Side-chain changes at the interface of a nanobody with a DUF3024 protein

The surface that the nanobody covers on its target, a DUF3024 domain-containing protein from Brevibacterium, consists mainly of the charged end of a helix and the C-terminal loop that follows it, with a second patch nearer the N-terminus. All structures are computed, and the effect of each change on binding is likewise judged in silico, not measured.

Target sequence: MAIPERDIRRIEEWCLEHSPEELRQRTYVTCTVSRLLVTISLWNLCPGRSGEDHDWIEETFARLRYTASRGEWSIYRMNRNLRWRYYDLFMPSPDINAALRCIDRDETFAFWG

Starting nanobody sequence: QVQLQESGGGLVQAGGSLRLSCAASGTIGSIDLMGWYRQAPGKEREFVATIHDDGSTLYADSVKGRFTISRDNAKNTVYLQMNSLKPEDTAVYYCAVRVTPPYNPYLRRVYWGQGTQVTVSS

Folding the sequences together gives this model.
Amino acid sequence: MAIPERDIRRIEEWCLEHSPEELRQRTYVTCTVSRLLVTISLWNLCPGRSGEDHDWIEETFARLRYTASRGEWSIYRMNRNLRWRYYDLFMPSPDINAALRCIDRDETFAFWG
Amino acid sequence: QVQLQESGGGLVQAGGSLRLSCAASGTIGSIDLMGWYRQAPGKEREFVATIHDDGSTLYADSVKGRFTISRDNAKNTVYLQMNSLKPEDTAVYYCAVRVTPPYNPYLRRVYWGQGTQVTVSS
């Protein structure tokens, strides 16, 4: 079973909404789909180690999992030890928009920053 | 740079109360989220409570009904009133704030305090 095509399209739209064209030369968001997982990363252009070059730095901070047998999305967050942990403040839902809104609002400091 | 000044920790007997404070200074944006995490020895840092700039709050189940979070936006200060304290509340309590710069609402930065010790003796 695969992720519904409409959900993939909505996730891609969400990614573009978080990557305003005027800022893409310095920052943007990617959503990478692999089977039933969507991994979300923030990319920032940062000064290099010497301060003369610039490096794109990826911060992978959220993961959406689609459970095909139940038709539901769940959210995982990256903890301080760089391990994925189930985000238990979001009940699994068939509504991808609910999952994306939860990540946007981020009321526990779990995702952004 | 944002700096956080935490206060109000200490030693208290079970059933007692403490009020934690955390003042943020040096912000160049808005603070949309303020909150508290805690870490007991040998355990992972755990969520305690947060308060959004619209006044909405969220609490961990283990503290609901006993702890109250509030904020003073004029002072950029968040408070945690801790009542009915239990020995299992013993931890270092960390303040956190999330700053959103005016030029990009998606470039959020989270700043953490140094922590304040709360010890609840039985």

Numbering is sequential along each chain and follows no antibody scheme. In the starting model, the nanobody's CDR1, CDR2 and framework meet target residues R105, E107, T108 and F109. CDR3 covers the stretch from D104 to G113 and reaches across to the target's H18, P20 and L23. All changes are in the nanobody, and each mutant is built on and compared with the running best, initially the starting design.

The first mutant carries T50N in CDR2, where threonine hydrogen bonds to the backbone of target E107 and rests against E107 and F109. Predicted affinity following T50N turns out much lower. The model finds no reliable placement for the nanobody. Asparagine can still form hydrogen bonds but lacks threonine's methyl group, and probably fits poorly beside the phenylalanine ring.

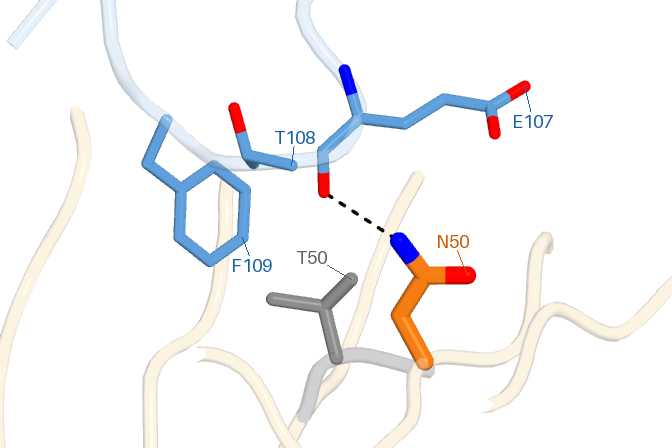
T50N is shown with target E107, T108 and F109, with the old side chain gray, the new one orange and target residues blue. Here and below, any dashes link polar atoms that lie close in one sampled model; only those that persist from model to model count as bonds in the text.

R98I and N104Q are made together in CDR3. R98 forms a salt bridge with target D106, hydrogen bonds to the backbone of R105 and D106, and lies against F109, while N104 touches target L23. The model suggests that the pair leaves affinity far lower than before. No dependable complex emerges. Isoleucine, branched close to the backbone, may be the wrong shape here, but its effect cannot be separated from that of the glutamine.

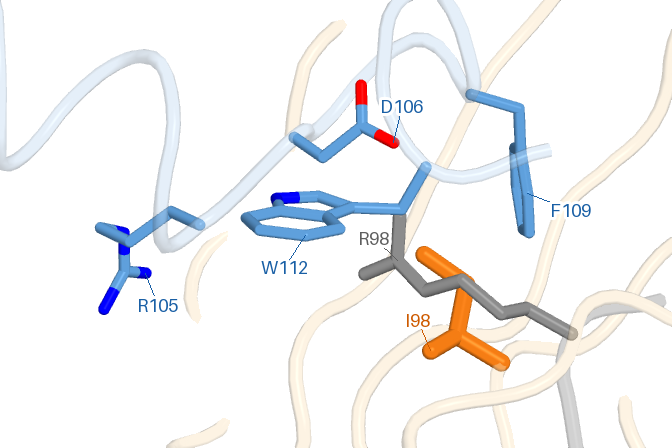
R98I is shown with target R105, D106, F109 and W112.

Another CDR3 mutant combines P101Y and R108K. P101 has no persistent contact, whereas R108 hydrogen bonds to the backbone of target D104 and leans on target W112. Seemingly, this variant's predicted affinity is higher than that of the running best, and both changes are carried forward. K108 keeps the tryptophan contact without the hydrogen bond, and Y101 has no steady partner in this model, so the contacts do not explain the gain.

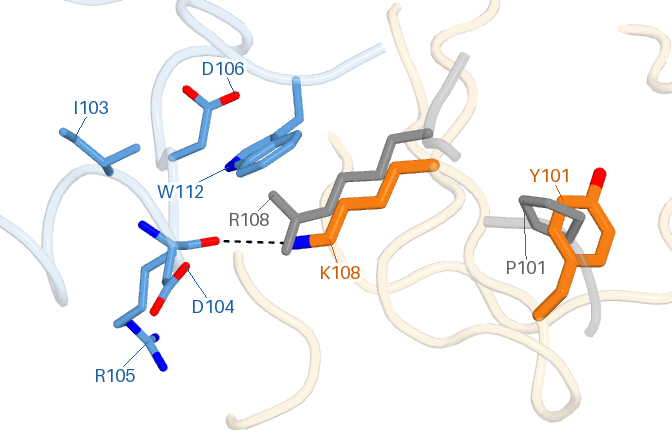
R108K and P101Y are shown with target residues including D104, R105 and W112.

L33E in CDR1 is paired with S56A in CDR2. The leucine sits against target E107 and F109, and the serine hydrogen bonds to target R105. Computed affinity following these changes turns out much lower, and the binding mode becomes uncertain. A carboxylate beside an acidic residue and an aromatic ring is plausibly unfavorable, although the loss of the serine hydroxyl may also contribute.

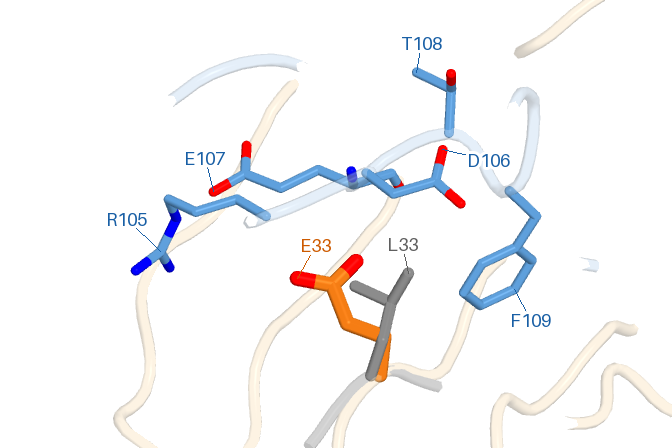
L33E is shown with target R105 through F109.

L33Y and T50P together replace two residues that contact target E107 and F109, with T50 also bonding to the E107 backbone. The model suggests that they leave affinity well below its previous level. It cannot settle on an orientation for the nanobody. Tyrosine may crowd the site, while proline removes a hydroxyl and may distort the CDR2 strand.

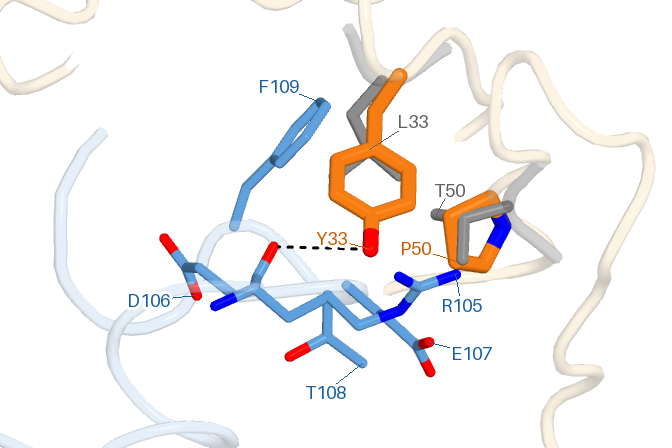
L33Y and T50P are shown with target R105 through F109.

L33H alters the leucine beside target E107 and F109 on its own. Compared with the running best, this variant's modelled affinity is much lower. Again there is no trustworthy complex, and here position 33 alone is responsible. Taken with the glutamate and tyrosine mutants, this suggests that the site needs an aliphatic side chain of about leucine's size.

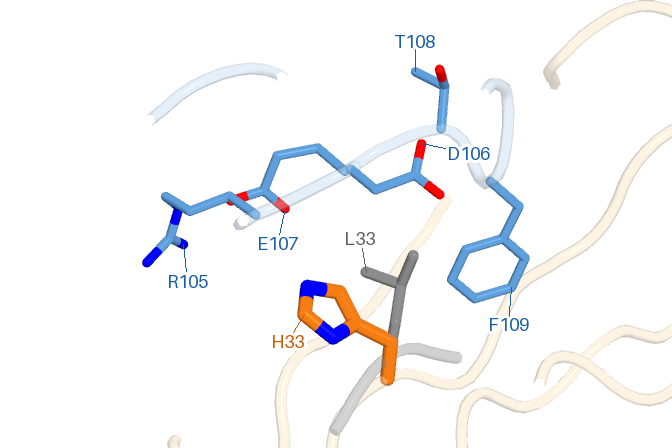
L33H is shown with target R105 through F109.

N104M and R109N affect peripheral CDR3 residues. In the running best, N104 only grazes target R26 and T27, and R109 grazes G113. Predicted affinity following the pair turns out lower. M104 lies against target L23 and framework Y37 gains contact with target F109, while N109 has no lasting partner. The added hydrophobic contacts bring no net benefit, and the cause of the decline is unclear.

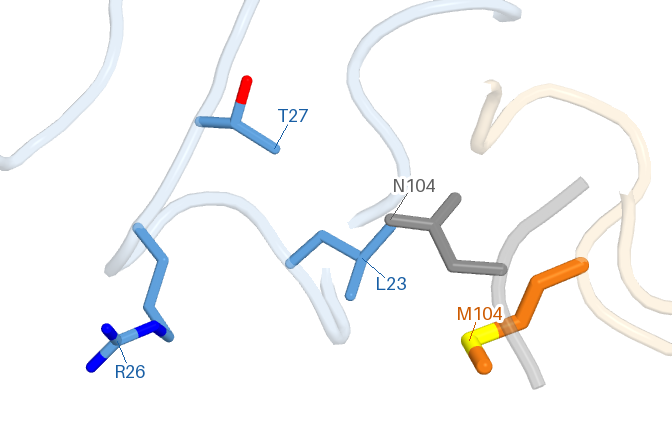
N104M is shown with target L23, R26 and T27.

R98L is combined with V110T in CDR3. The arginine bonds to target R105 and D106 and touches F109, and the valine contacts target F109 and G113. The model suggests that these changes leave affinity higher than before, and both join the running best. L98 gives up the polar bonds and nestles against target F109 and W112. T110 stays on F109 and hydrogen bonds to the backbone of target W112 through both its hydroxyl and its main chain. Nanobody Y37 also reaches F109, while T50 loses its nonpolar contact with E107. The salt bridge to D106 thus appears dispensable, perhaps offset by better aromatic burial and backbone pairing, though neither change can be credited alone.

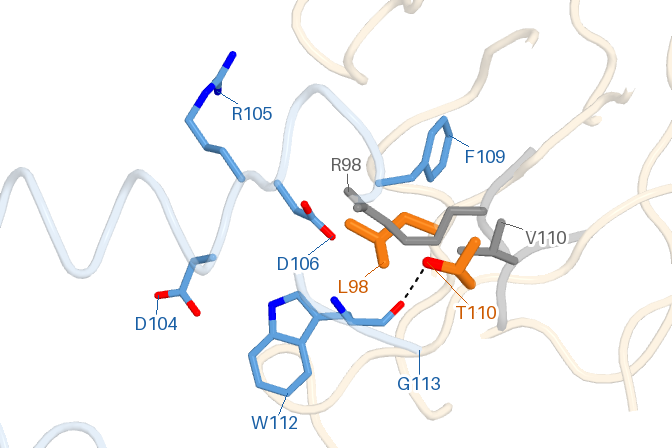
R98L and V110T are shown with target residues including D106, F109, W112 and G113.

L98W and Y106S replace the leucine against target F109 and W112 and the CDR3 tyrosine that now lies on target E17 and H18. Seemingly, the variant's computed affinity is far below that of the running best. Its position on the target is unresolved. Tryptophan may be too large for the space beside the aromatic pair, and serine may be too small to cover the helix.

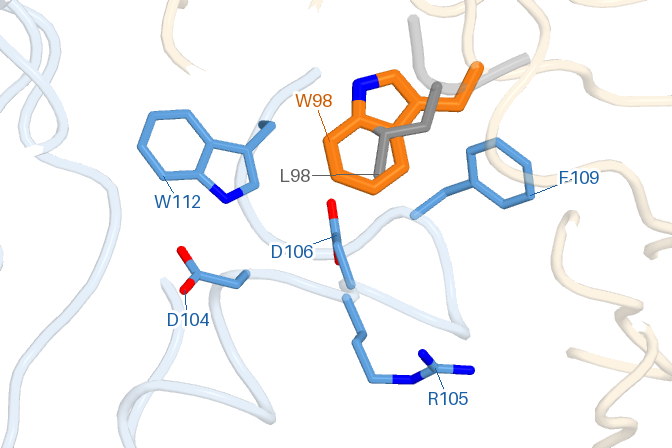
L98W is shown with target D104, R105, D106, F109 and W112.

L98G removes the side chain touching target F109 and W112 and alters nothing else. Modelled affinity following L98G turns out much lower. Glycine makes only glancing contact with F109, and nanobody H52 loses a hydrogen bond to the backbone of target R105. The leucine probably fills a hydrophobic space, and glycine may also loosen the base of CDR3.

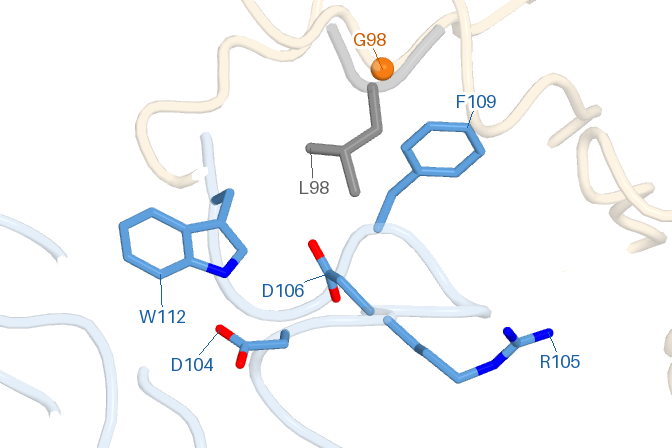
L98G is shown with target D104, R105, D106, F109 and W112.

V97W and Y103H change CDR3 residues that merely brush target F109 and E22, respectively. The model suggests that the pair leaves affinity lower than before. W97 comes into no fuller contact with F109 despite its size, and H103 has no regular partner. Such small differences in contact do not account for the result.

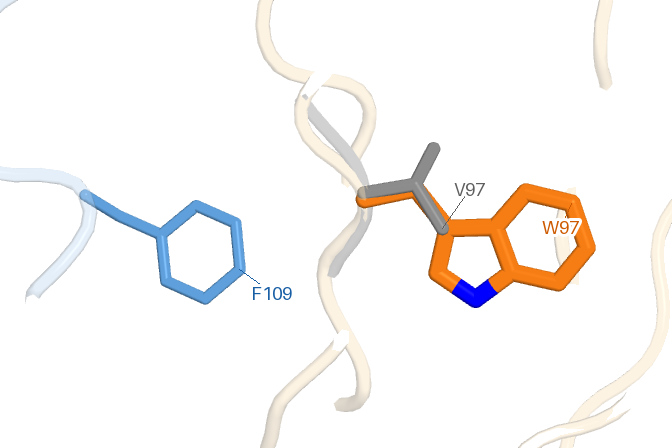
V97W is shown with target F109.

L58Q in CDR2 accompanies A96V at the base of CDR3. L58 skims target L89, E107 and T108, whereas A96 sits directly against F109. This variant's expected affinity is much lower than that of the running best, and no convincing docked arrangement is found. Valine may intrude on the space that F109 occupies, but the polar substitution at position 58 could also be responsible.

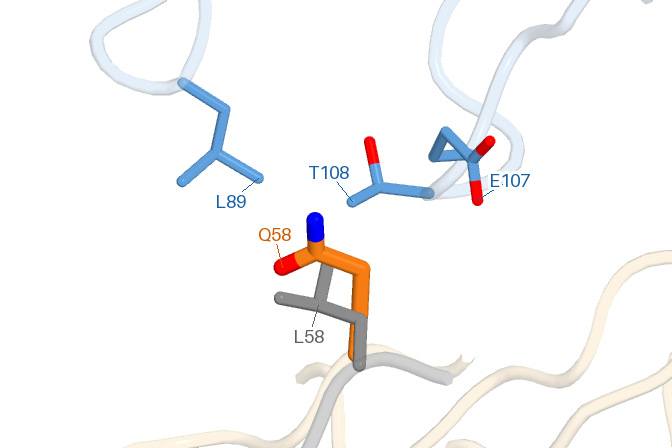
L58Q is shown with target L89, E107 and T108.

L58M and Y106F are conservative changes to the leucine near target L89, E107 and T108 and the tyrosine against target E17 and H18. Predicted affinity following them turns out lower. M58 and T50 gain contact with target E107, and F106 keeps the tyrosine's partners. However, nanobody K108 loses a hydrogen bond to the target D104 backbone that is present in the running best. That loss, or the missing tyrosine hydroxyl at a polar site, may outweigh the gains.

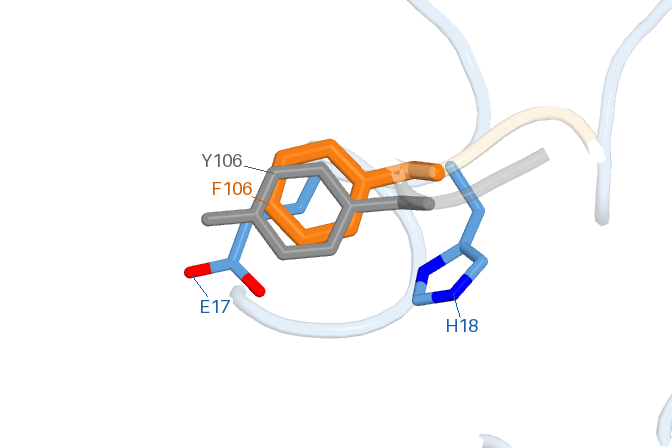
Y106F is shown with target E17 and H18.

Y101H changes a tyrosine that, in the current running best, rests on target L23. The model suggests that it leaves affinity lower than before. Histidine still meets L23, and the nanobody's framework W112 gains a hydrogen bond to the backbone of target G113. The smaller, more polar ring is presumably a poorer partner for leucine.

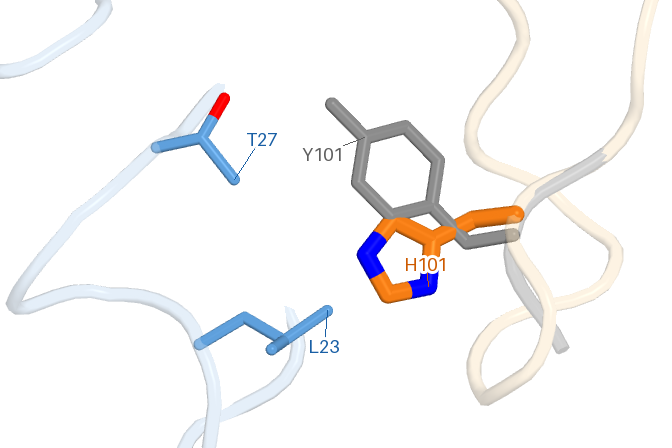
Y101H is shown with target L23 and T27.

S56Y and K108R replace the serine bonded to target R105 and the lysine that bonds to the D104 backbone and touches target D104 and W112. Seemingly, this variant's predicted affinity is much lower than that of the running best. Y56 lies against target E107 instead of bonding to R105, and R108 keeps only the backbone hydrogen bond. Both losses may matter, and the result is consistent with the earlier mutants involving S56A and R108K, though none isolates either position.

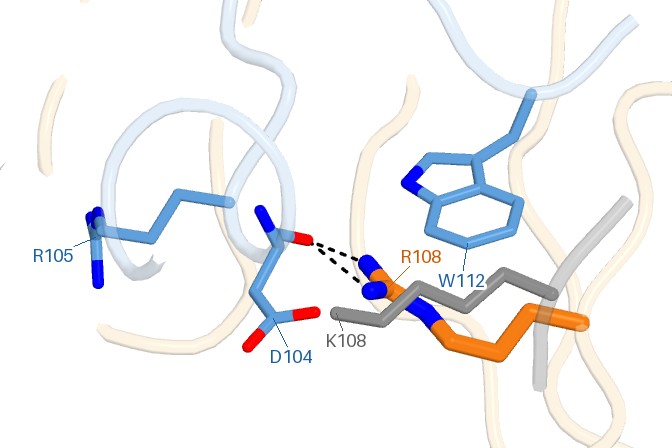
K108R is shown with target D104, R105 and W112.

D32L alters a CDR1 aspartate with no sustained target contact. Computed affinity following D32L turns out higher, and the change is carried forward. Leucine makes no steady contact either, but nanobody T50 regains its contact with target E107, and K108 forms a salt bridge with target D104. The effect is probably indirect, through the shape of CDR1 or the removal of negative charge from a binder facing an acidic surface.

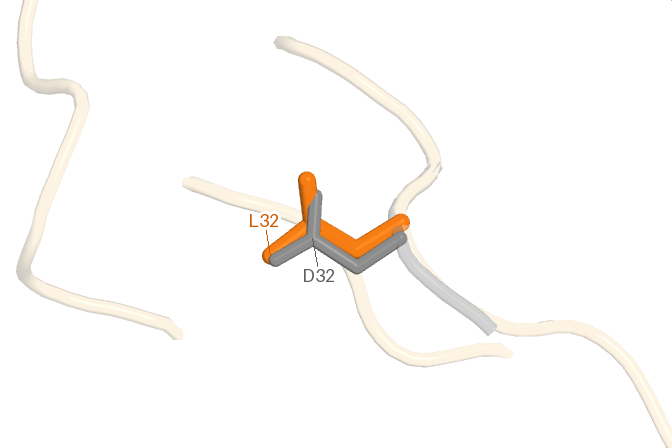
D32L is shown with no target residue close enough to be drawn.

N104S shortens an asparagine that now touches target P20. The model suggests that it leaves affinity about where it was, and the running best is retained. Serine contacts P20 and L23 only lightly, so close contact at this edge appears to contribute little.

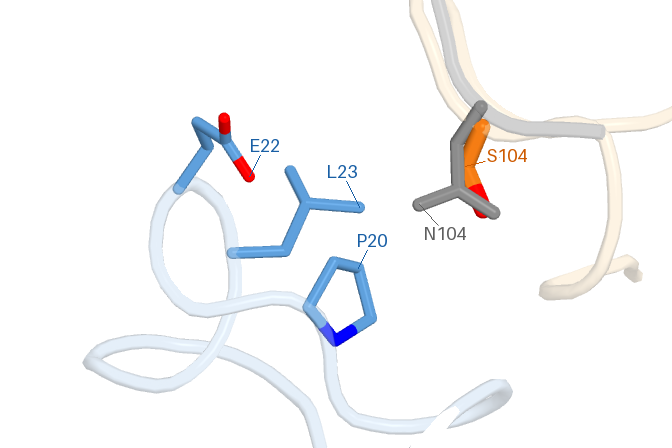
N104S is shown with target P20, E22 and L23.

S30R changes a CDR1 serine that has no consistent contact with the target. The variant's modelled affinity is about the same as that of the running best, and the change is not kept. Arginine also finds no partner, although nanobody Y101 gains contact with target T27. Added positive charge is seemingly not sufficient for a gain.

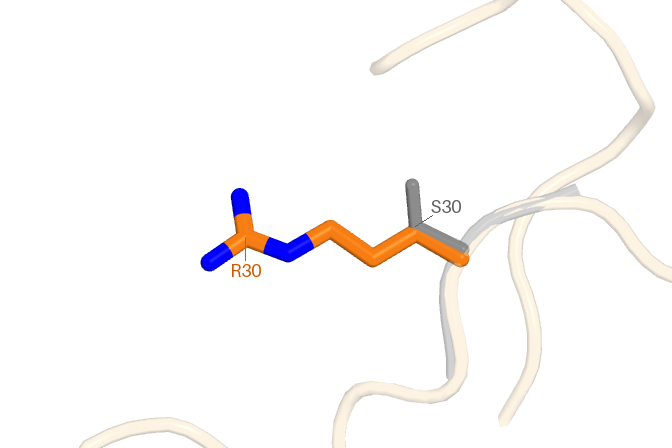
S30R is shown with no target residue close enough to be drawn.

V97W and Y101D replace the valine that brushes target F109 and the tyrosine on target L23. Predicted affinity following the pair turns out much lower. W97 remains marginal and D101 leaves L23. Nanobody T50 and W112 lose nonpolar contacts with target E107 and F109, respectively, while the Y106 backbone gains a hydrogen bond to target H18. As with Y101H, a more polar residue probably suits L23 poorly, but V97W also appeared in an earlier weakened mutant and may share the responsibility.

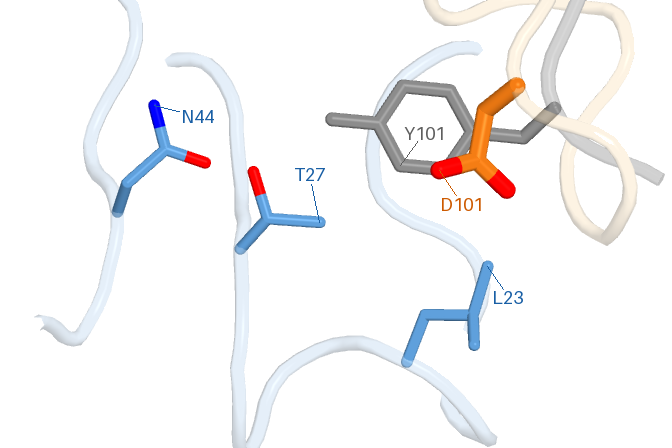
Y101D is shown with target L23, T27 and N44.

The best design overall carries D32L, R98L, P101Y, R108K and V110T. Its predicted affinity is far higher than that of the starting design, and its interface is modelled with confidence.

Final nanobody sequence: QVQLQESGGGLVQAGGSLRLSCAASGTIGSILLMGWYRQAPGKEREFVATIHDDGSTLYADSVKGRFTISRDNAKNTVYLQMNSLKPEDTAVYYCAVLVTYPYNPYLKRTYWGQGTQVTVSS

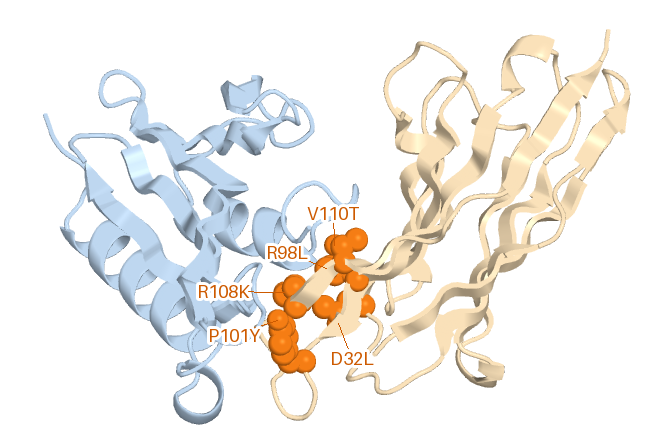
The final complex is shown with the target pale blue, the nanobody pale orange and the side chains that differ from the start as orange spheres.

The predictions favor a binder that closely encloses target F109 and the nearby W112. In this nanobody, that means leucines at 33 and 98, threonine at 50 and probably a small residue at 96, supported by framework Y37 and F47 at target T108. Around this core, they favor polar groups that meet the target's backbone and charges: T50 at E107, T110 at W112, K108 at D104, and H52, D54 and S56 at R105. At the second patch, tyrosine is preferred at 101 against target L23, and probably at 106 against E17 and H18. Leucine is preferred to aspartate at 32 despite making no steady contact, while positions 30 and 104 tolerate some variation. The predictions disfavor polar or bulky replacements for the leucines around F109, an empty space at 98 and a more polar residue at 101. Several of these preferences rest on paired changes, and all await experimental testing.